Fitting an antibody Fv to a helical face of a DUF5655 protein

One helical face of this DUF5655 domain-containing protein, from unclassified Bacteroidota, mixes asparagines, serines and charged residues with hydrophobic patches. A binder must cover the nonpolar surface while replacing the hydrogen bonds that polar groups lose when water is displaced.

Target sequence: MIKAYFNNINEVISSFASIIKRFTKTEKTYSIQKGYIKGEIVFNDDSTLSFMELKDISEKQKIKYRYHFMNNENSLIFRYDNAEHYHEISTFPHHKHLTNNIVESLEPELIDIMIEIYKTRYK

Starting Fv: VH: EVQLVQSGGGLVKPGGSLRLSCAASGIDEGFLLDSWVRQAPGKGLEWVSVIAVAGSTNYADSVKGRFTISRDNSKNTLYLQMNSLRAEDTAVYYCARRVFKRRKGKSEYYWGQGTLVTVSS VL: DIQMTQSPSSLSASVGDRVTITCRASQSEDIILNWYQQKPGKAPKLLIYATDVLQSGVPSRFSGSGSETEFTLTISSLHPDDFATYYCQQSNFNPRYTFGQGTKVEIK

Backbone model:
Amino acid sequence: MIKAYFNNINEVISSFASIIKRFTKTEKTYSIQKGYIKGEIVFNDDSTLSFMELKDISEKQKIKYRYHFMNNENSLIFRYDNAEHYHEISTFPHHKHLTNNIVESLEPELIDIMIEIYKTRYK
Amino acid sequence: EVQLVQSGGGLVKPGGSLRLSCAASGIDEGFLLDSWVRQAPGKGLEWVSVIAVAGSTNYADSVKGRFTISRDNSKNTLYLQMNSLRAEDTAVYYCARRVFKRRKGKSEYYWGQGTLVTVSS
Amino acid sequence: DIQMTQSPSSLSASVGDRVTITCRASQSEDIILNWYQQKPGKAPKLLIYATDVLQSGVPSRFSGSGSETEFTLTISSLHPDDFATYYCQQSNFNPRYTFGQGTKVEIK
Repeated sequence: MIKAYFNNINEVISSFASIIKRFTKTEKTYSIQKGYIKGEIVFNDDSTLSFMELKDISEKQKIKYRYHFMNNENSLIFRYDNAEHYHEISTFPHHKHLTNNIVESLEPELIDIMIEIYKTRYK
Repeated sequence: EVQLVQSGGGLVKPGGSLRLSCAASGIDEGFLLDSWVRQAPGKGLEWVSVIAVAGSTNYADSVKGRFTISRDNSKNTLYLQMNSLRAEDTAVYYCARRVFKRRKGKSEYYWGQGTLVTVSS
Repeated sequence: DIQMTQSPSSLSASVGDRVTITCRASQSEDIILNWYQQKPGKAPKLLIYATDVLQSGVPSRFSGSGSETEFTLTISSLHPDDFATYYCQQSNFNPRYTFGQGTKVEIK
């Protein structure tokens, strides 16, 4: 079950292969339902996405996630995470960092992140 | 509730052209990977082409340069333009479309019912 | 390109038999391996994806296993509805797909 979830992450990455220069990925399985995945994707323009997910398939939301996107100079473009720092936003604990502010966001999937990157930098 | 409706098949002479269509309904999210798979009479399944969500394409060597896969996202429709058709292209053509389901972070797989292409003098 | 070789190409079996179909890849790249069932005049039906994950609505008598270059579909106890042709299918990162040649399971 968690192995199918990790395979789905691989399929998402593969579906954007045309804009990816290289990537690395590490998986850890804690049970048939729970695991951890971490990766780094370098895009053709040398921007990077670092991501991690702590996932339990029995839960509706990811326990923990971070999607951190930087330009070719390692400056933040955006970050999505669910760290419990911004209790006042309506989407708590989910939020998005931009260069200079924090905005509301729903919990993303990796495909949502990849679509955002594709649309803003390659389309 | 997702439905794929295929159209555009038929009889055509060698050297001719056809365009196959695969329209989707019941979709509230995007397609991840879209492909065409064919099956000649009495034969096995053969992959033909794929188009990824980012727009990159790949083709089987047997059709490269003659077939073009494309997609119109405004119509949720996948196409296969087939040119310079040969007798060995005679087959039932299936569209196979993967939809990403947000809640589970999983792809779901849908197949059309197939459309027959016959290339014959 | 990765070649997928299925064995056997056909087999005869009785209801209740255990059936095993093997699929071998020509290379040991990162392979996503799926299994399909097809009946005459019908589109293929996905049974198993990612080597061993059962598709929703598929009976638990179907199971998959394998790694690297060798993969197996097992039907633990054959039912009348299981007489069909079975295909393995791989995809790689870039993506390209390859089907095995198929295994026809016939009633004995």

Binder residues are marked VH or VL, and unmarked residues belong to the target. Numbering is sequential along each chain rather than by an antibody scheme. All structures and binding effects here are computed, not measured. Each variant is built on and compared with the baseline, the best design so far.

1. The first variant is VL Ala50→Thr/VL Phe93→Leu. The alanine rests on Asn7, while the phenylalanine covers Ile13, Ser14, Ala17, Ile20 and Phe23. The binder is predicted to underperform the baseline by a wide margin. No reliable complex emerges, so crowding near Asn7 and lost aromatic packing cannot be told apart as causes.

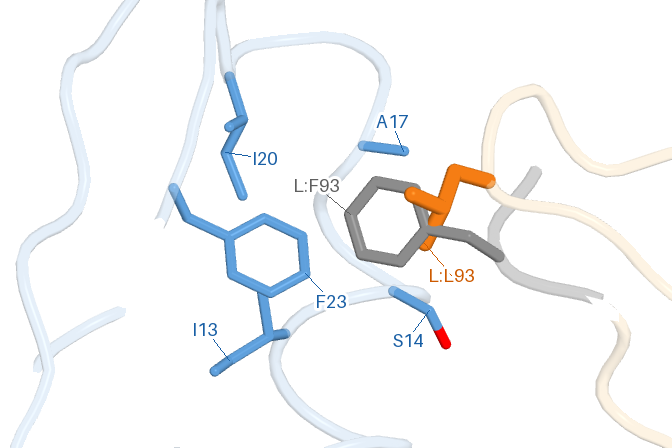
VL Phe93→Leu, with the old side chain gray, the new one orange, and target Ile13, Ser14, Ala17, Ile20 and Phe23 blue. The close-ups each come from a single predicted structure, whose polar contacts are dashed; the text counts only contacts that most of the models share.

2. VH Val53→Ser/VL Phe93→Gln replaces the same phenylalanine and a valine lying against Ser15 and Phe16. This variant is modelled as a much weaker binder. Its placement is uncertain, but two polar side chains plausibly cover these hydrophobic patches poorly.

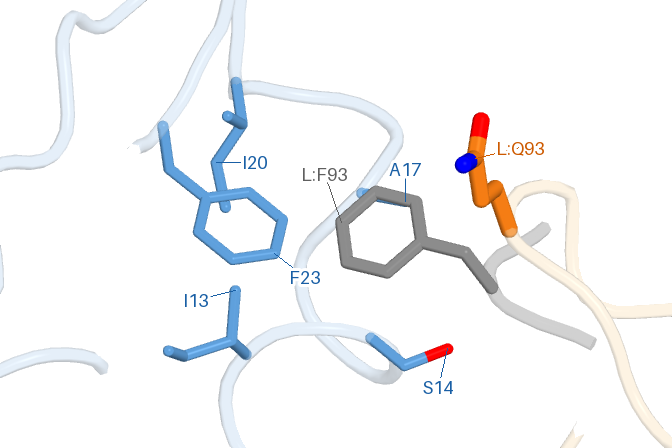
VL Phe93→Gln beside target Ile13, Ser14, Ala17, Ile20 and Phe23.

3. VH Tyr109→Ile/VL Phe93→Ile changes the phenylalanine again, along with a tyrosine that hydrogen-bonds to Glu11. Carrying both, the Fv is expected to bind far more weakly than the baseline. It cannot be positioned with confidence. Isoleucine has no hydroxyl to offer Glu11, which may contribute.

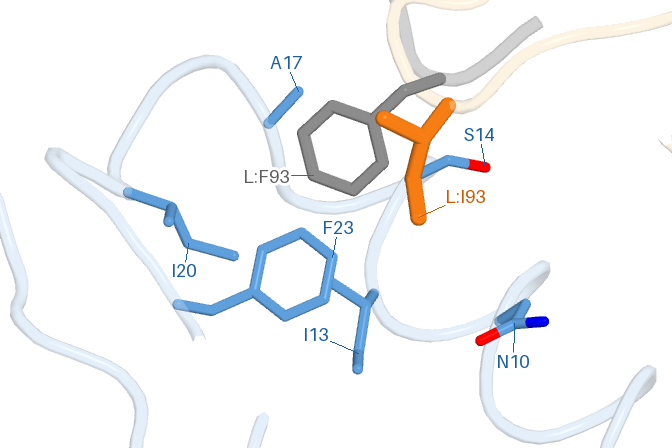
VL Phe93→Ile among target Asn10, Ile13, Ser14, Ala17, Ile20 and Phe23.

4. In VH Ala52→Asp/VH Arg98→Asp, the outgoing alanine touches Ser15 and the arginine forms a salt bridge with Glu11. Predicted affinity falls. There is no dependable structure to inspect, though a carboxylate in place of the arginine would likely repel Glu11.

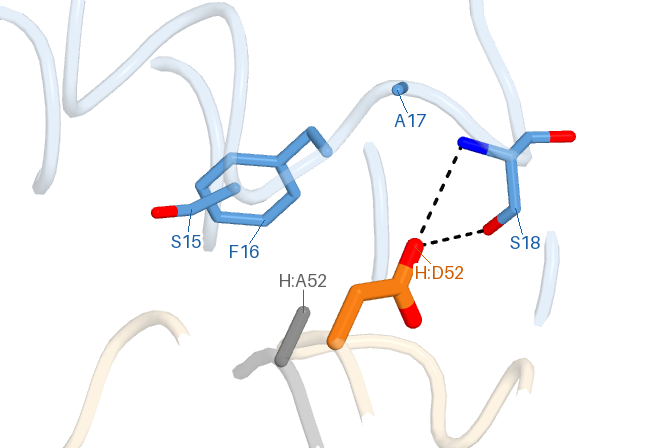
VH Ala52→Asp near target Ser15, Phe16, Ala17 and Ser18.

5. Next comes VH Phe100→Asn/VH Arg103→Ala, in CDR-H3. The phenylalanine lies against Asn8, Val12 and Ile111, while the arginine has no lasting contact. The binder is predicted to outperform the baseline by far, and replaces it. VH Asn100 hydrogen-bonds to Asn8, VH Tyr109 gains a bond to Asn7, and VL Tyr49 settles against Ala4 and Asn7, although VH Leu32 leaves Ile111. An amide may suit Asn8 better than a ring that covers it without pairing with it, but neither substitution is tested alone.

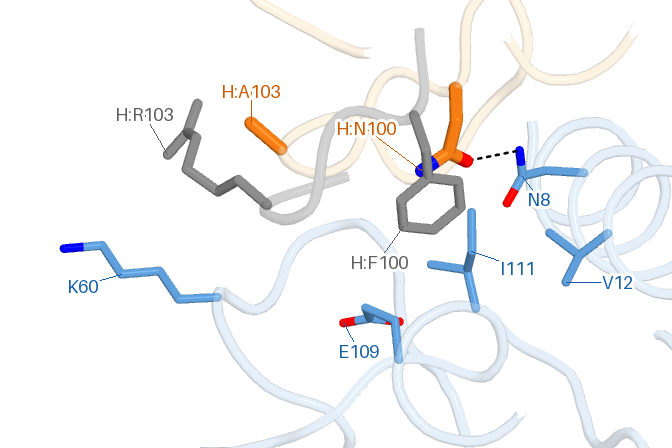
VH Phe100→Asn/VH Arg103→Ala with target Asn8, Val12, Lys60, Glu109 and Ile111.

6. VH Arg98→Ile/VL Asp52→Arg alters the salt-bridge partners of Glu11 and Lys3, respectively. The variant is computed to be a much weaker binder. The Fv docks differently, with the isoleucine on Ala17 and the new arginine grazing Tyr122 and Lys123. The charge pairs may therefore help set its orientation.

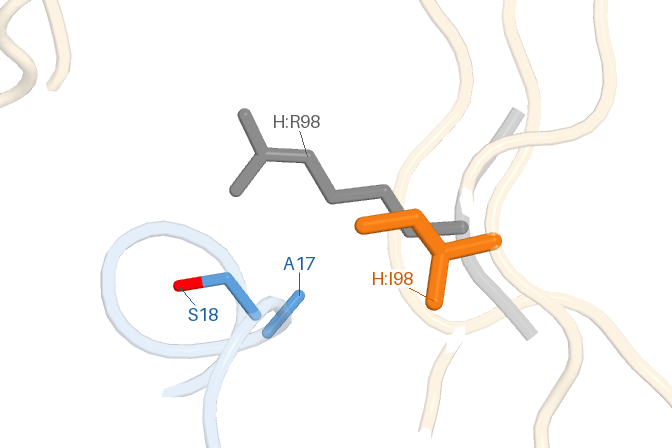
VH Arg98→Ile near target Ala17 and Ser18, with the old binder laid onto the new pose.

7. VH Leu32→Tyr/VH Arg102→Tyr exchanges a leucine on Val12 and an arginine that touches Glu109 and pairs with Asp112. With these tyrosines, the Fv is expected to bind far less well than the baseline. No trustworthy arrangement is found. Extra bulk near Val12 and the missing positive charge are both possible causes.

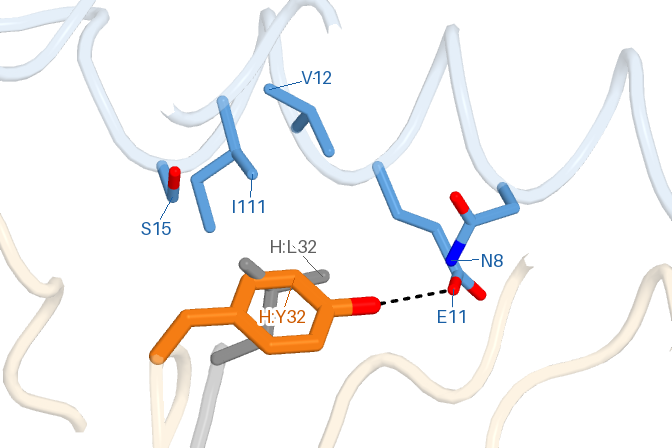
VH Leu32→Tyr beside target Asn8, Glu11, Val12, Ser15 and Ile111.

8. VH Val53→His/VL Val53→Trp enlarges two valines, the first on Ser15 and Phe16, the second now on Lys3. Predicted affinity is about preserved, and the baseline stays. In a shifted pose, the histidine meets Phe16, Ile115 and Tyr118 and bonds backbone to backbone with Ser15, while the tryptophan covers Ala4, Tyr5 and Ile57. Losses elsewhere, including the bond from VH Ser107 to Glu11, may offset these gains.

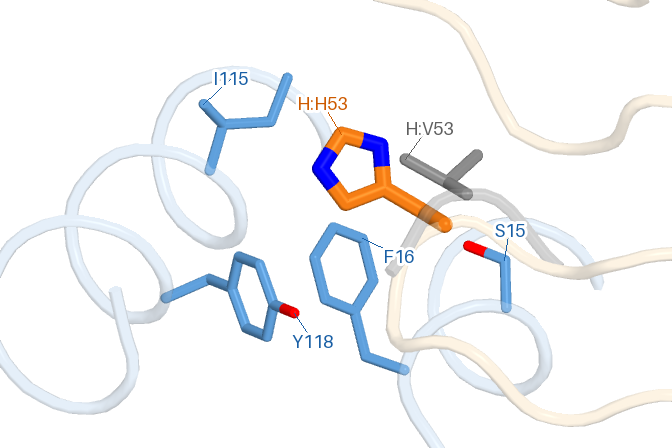
VH Val53→His with target Ser15, Phe16, Ile115 and Tyr118.

9. VH Ser56→Asp/VL Asn94→Asp changes residues that just brush Ser18 and Ala17, respectively. The binder is predicted to underperform the baseline. VH Asp56 hydrogen-bonds to Ser18, but VL Asp94 finds no steady partner and VH Arg102 leaves Glu109. The new bond may not repay the cost of bringing carboxylates near an uncharged patch.

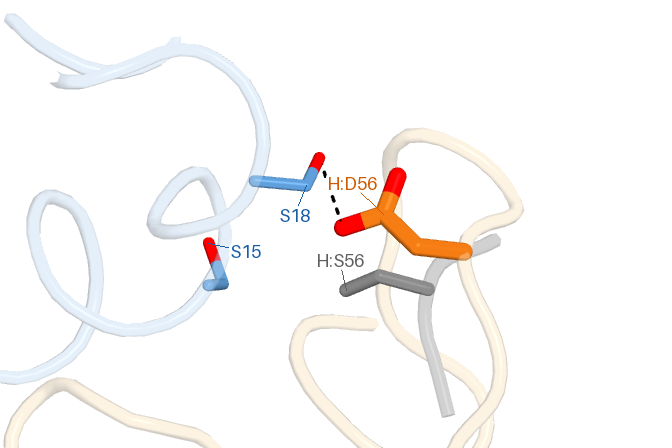
VH Ser56→Asp next to target Ser15 and Ser18.

10. VH Leu33→Ile/VL Asn92→Lys replaces a leucine against Ser15 and an asparagine that skims Ser14. This variant is modelled as a weaker binder. Both new residues keep those contacts, but VH Tyr109 loses its bond to Asn7 and VL packing rearranges around Lys3 and Ala4. The cost may be indirect, since the local contacts do not explain it.

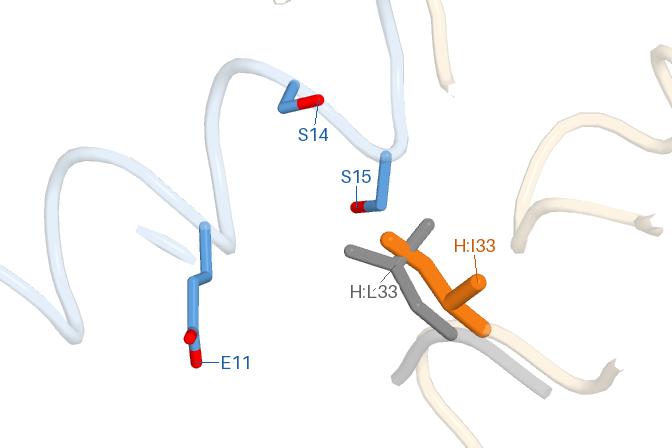
VH Leu33→Ile near target Glu11, Ser14 and Ser15.

11. VH Arg98→Asn/VH Gly105→Val changes the partner of Glu11 and a glycine lying lightly against Ala4, Tyr5 and Asn8. Carrying the pair, the Fv is expected to bind much more weakly than the baseline. Its position is unresolved. Asparagine cannot form the salt bridge, and valine may restrict a loop shape that glycine permits.

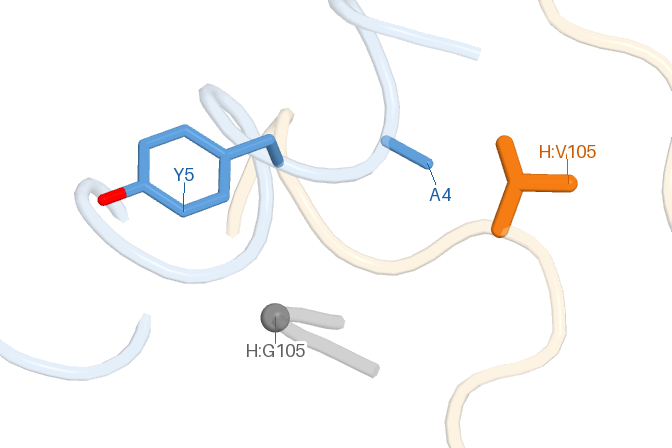
VH Gly105→Val near target Ala4 and Tyr5, with the variant laid onto the earlier design's pose.

12. In VH Val53→Arg/VL Phe93→Leu, the valine touches Ser15 and Phe16, and the phenylalanine now touches Asn10, Ile13, Ser14 and Phe23. Predicted affinity climbs, making this the baseline. The arginine lies against Phe16 and Ile115, probably using its long aliphatic stem, and bonds backbone to backbone with Ser15. VH Ala54 gains a backbone hydrogen bond to Ser18, and the leucine retains Asn10, Ser14 and Phe23. Variant 1 has the same leucine, so its result may reflect VL Thr50 or the earlier background.

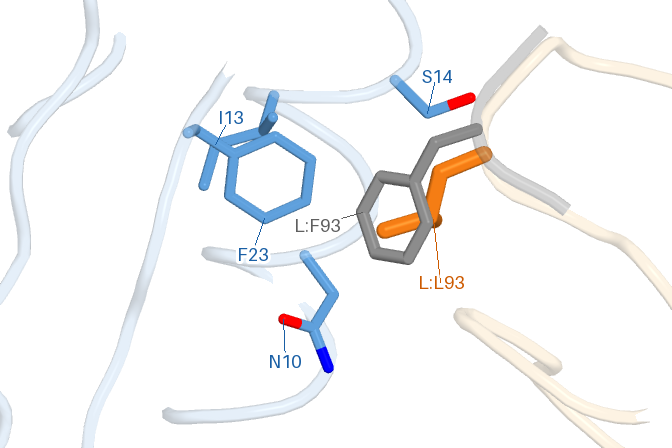
VL Phe93→Leu with target Asn10, Ile13, Ser14 and Phe23.

13. VH Ser56→Leu/VL Asp52→Ser replaces a serine now resting on Ser18 and the aspartate paired with Lys3. The binder is predicted to outperform the baseline, and both substitutions are carried forward. The leucine spans Ala17 and Ser18, while the new serine scarcely reaches Lys3. Nonpolar cover may suit this edge better than the charge in variant 9, and the Lys3 salt bridge appears dispensable.

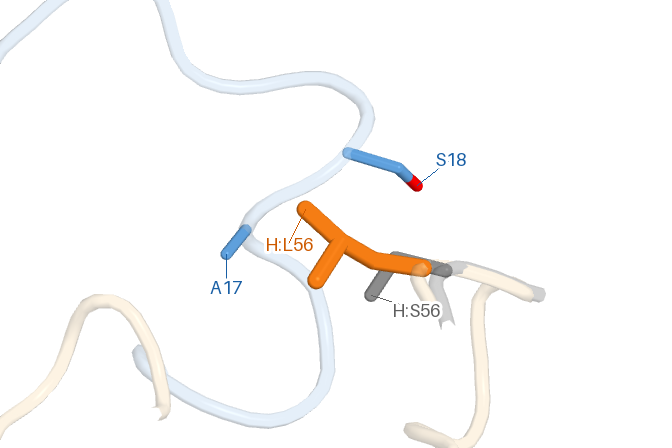
VH Ser56→Leu beside target Ala17 and Ser18.

14. VH Ala54→Ile/VH Tyr109→Phe follows. The alanine touches Phe16 and Tyr118 and makes backbone hydrogen bonds with Ser15 and Ser18, while the tyrosine bonds to Asn7 and Glu11. The variant is computed to be a weaker binder. Isoleucine adds contact with Ile19, but the hydrogen bonds at both positions disappear, which likely outweighs the extra packing.

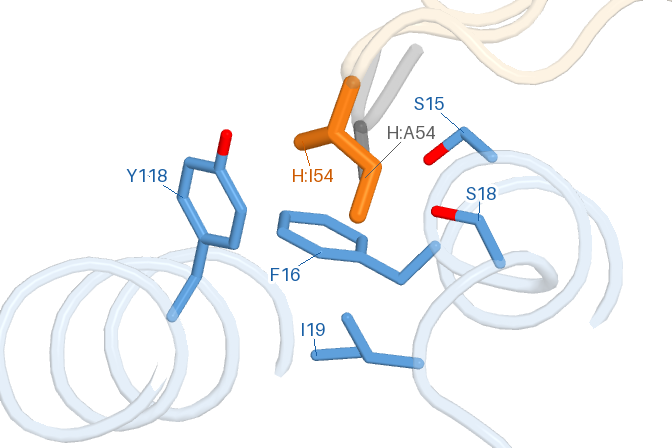
VH Ala54→Ile among target Ser15, Phe16, Ser18, Ile19 and Tyr118.

15. VH Gly105→Pro/VL Ser52→Thr changes the glycine near Ala4, Tyr5 and Asn8 and the serine near Lys3. With both, the Fv is expected to bind far more weakly than the baseline. Threonine still only grazes Lys3, and proline makes no steady contact. VH Tyr109 loses its Asn7 bond and VH Arg102 leaves Glu109, suggesting that proline's constrained backbone distorts CDR-H3.

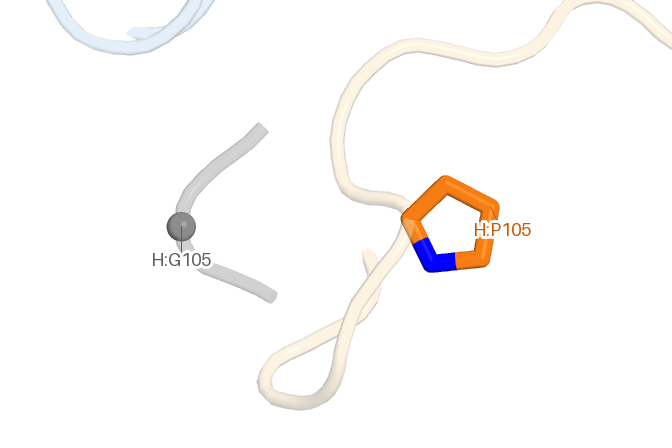
VH Gly105→Pro, with the old binder laid onto the new pose and no target residue near enough to draw.

16. VH Ala54→Thr/VL Ala50→Ser puts hydroxyls at two alanine sites, the first against Phe16 and Tyr118, the second against Asn7. Predicted affinity drops sharply. That packing persists and threonine bonds to Ser18, but its backbone no longer pairs with Ser15. Bonds from VH Ser107 to Glu11 and VL Leu93 to Ser14 also vanish. Larger side chains at these sites may nudge the interface out of register.

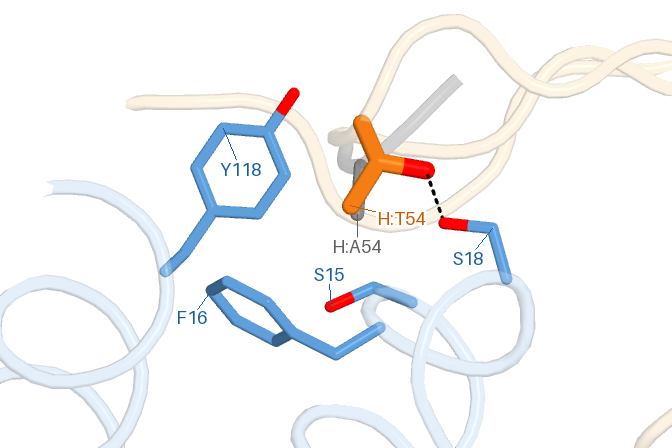
VH Ala54→Thr with target Ser15, Phe16, Ser18 and Tyr118.

17. VH Leu33→Glu/VH Gly105→Leu replaces the leucine on Ser15 and the glycine beside Ala4, Tyr5 and Asn8. This variant is modelled as a much weaker binder. The new leucine reaches Tyr5, but the glutamate has no stable partner, and VH Tyr109 loses its bonds to Asn7 and Glu11. Fresh contacts with Glu11, including a bond from VL Tyr49, apparently fail to compensate.

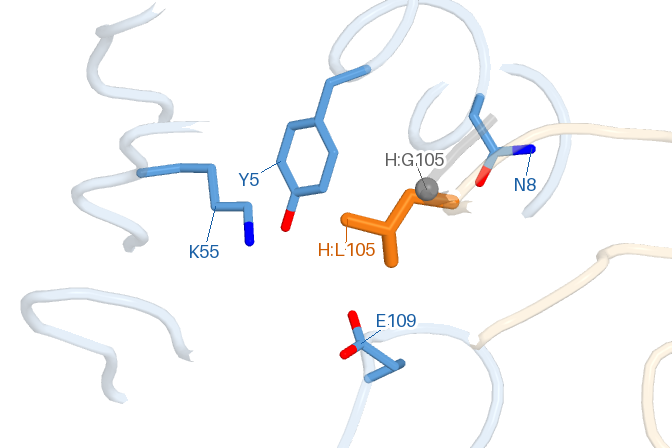
VH Gly105→Leu near target Tyr5, Asn8, Lys55 and Glu109.

The best design overall is variant 13, predicted to bind far better than the start. It carries VH Val53→Arg/VH Ser56→Leu/VH Phe100→Asn/VH Arg103→Ala/VL Asp52→Ser/VL Phe93→Leu.

Final Fv: VH: EVQLVQSGGGLVKPGGSLRLSCAASGIDEGFLLDSWVRQAPGKGLEWVSVIARAGLTNYADSVKGRFTISRDNSKNTLYLQMNSLRAEDTAVYYCARRVNKRAKGKSEYYWGQGTLVTVSS VL: DIQMTQSPSSLSASVGDRVTITCRASQSEDIILNWYQQKPGKAPKLLIYATSVLQSGVPSRFSGSGSETEFTLTISSLHPDDFATYYCQQSNLNPRYTFGQGTKVEIK

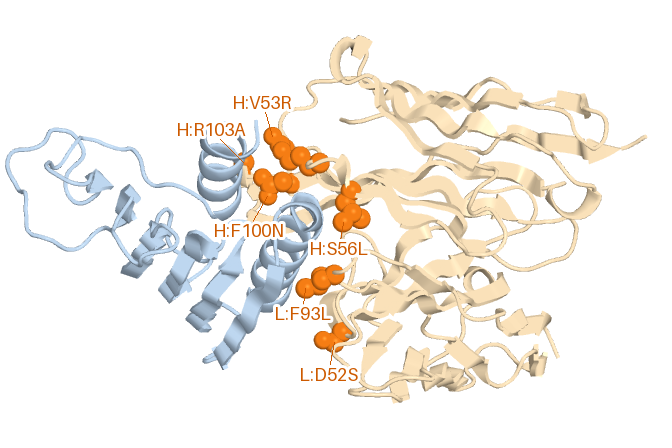
The final complex, with the target pale blue, the binder pale orange and side chains that differ from the start as orange spheres.

Because every substitution comes with a partner, preferences at single positions are inferences. The predictions favor a polar CDR-H3 matched to Asn7, Asn8 and Glu11: arginine at VH 98 for the salt bridge, an amide at VH 100, and hydroxyls at VH 107 and VH 109. VH Arg102 adds a charge pair with Asp112.

Around this network, they favor aliphatic packing. Leucines at VH 32 and VH 33 meet Ser15, leucine at VH 56 covers Ala17 and Ser18, and leucine at VL 93 suffices for Phe23. A long side chain at VH 53 reaches Phe16 and Ile115, while alanine at VH 54 lets the backbone bond to Ser15 and Ser18.

The predictions disfavor enlarging VH Ala54, VH Gly105 or VL Ala50, removing the charge of VH Arg98 or the hydroxyl of VH Tyr109, and placing carboxylates along the stretch from Ser15 to Ser18. Added packing is favored when it leaves the central hydrogen bonds intact.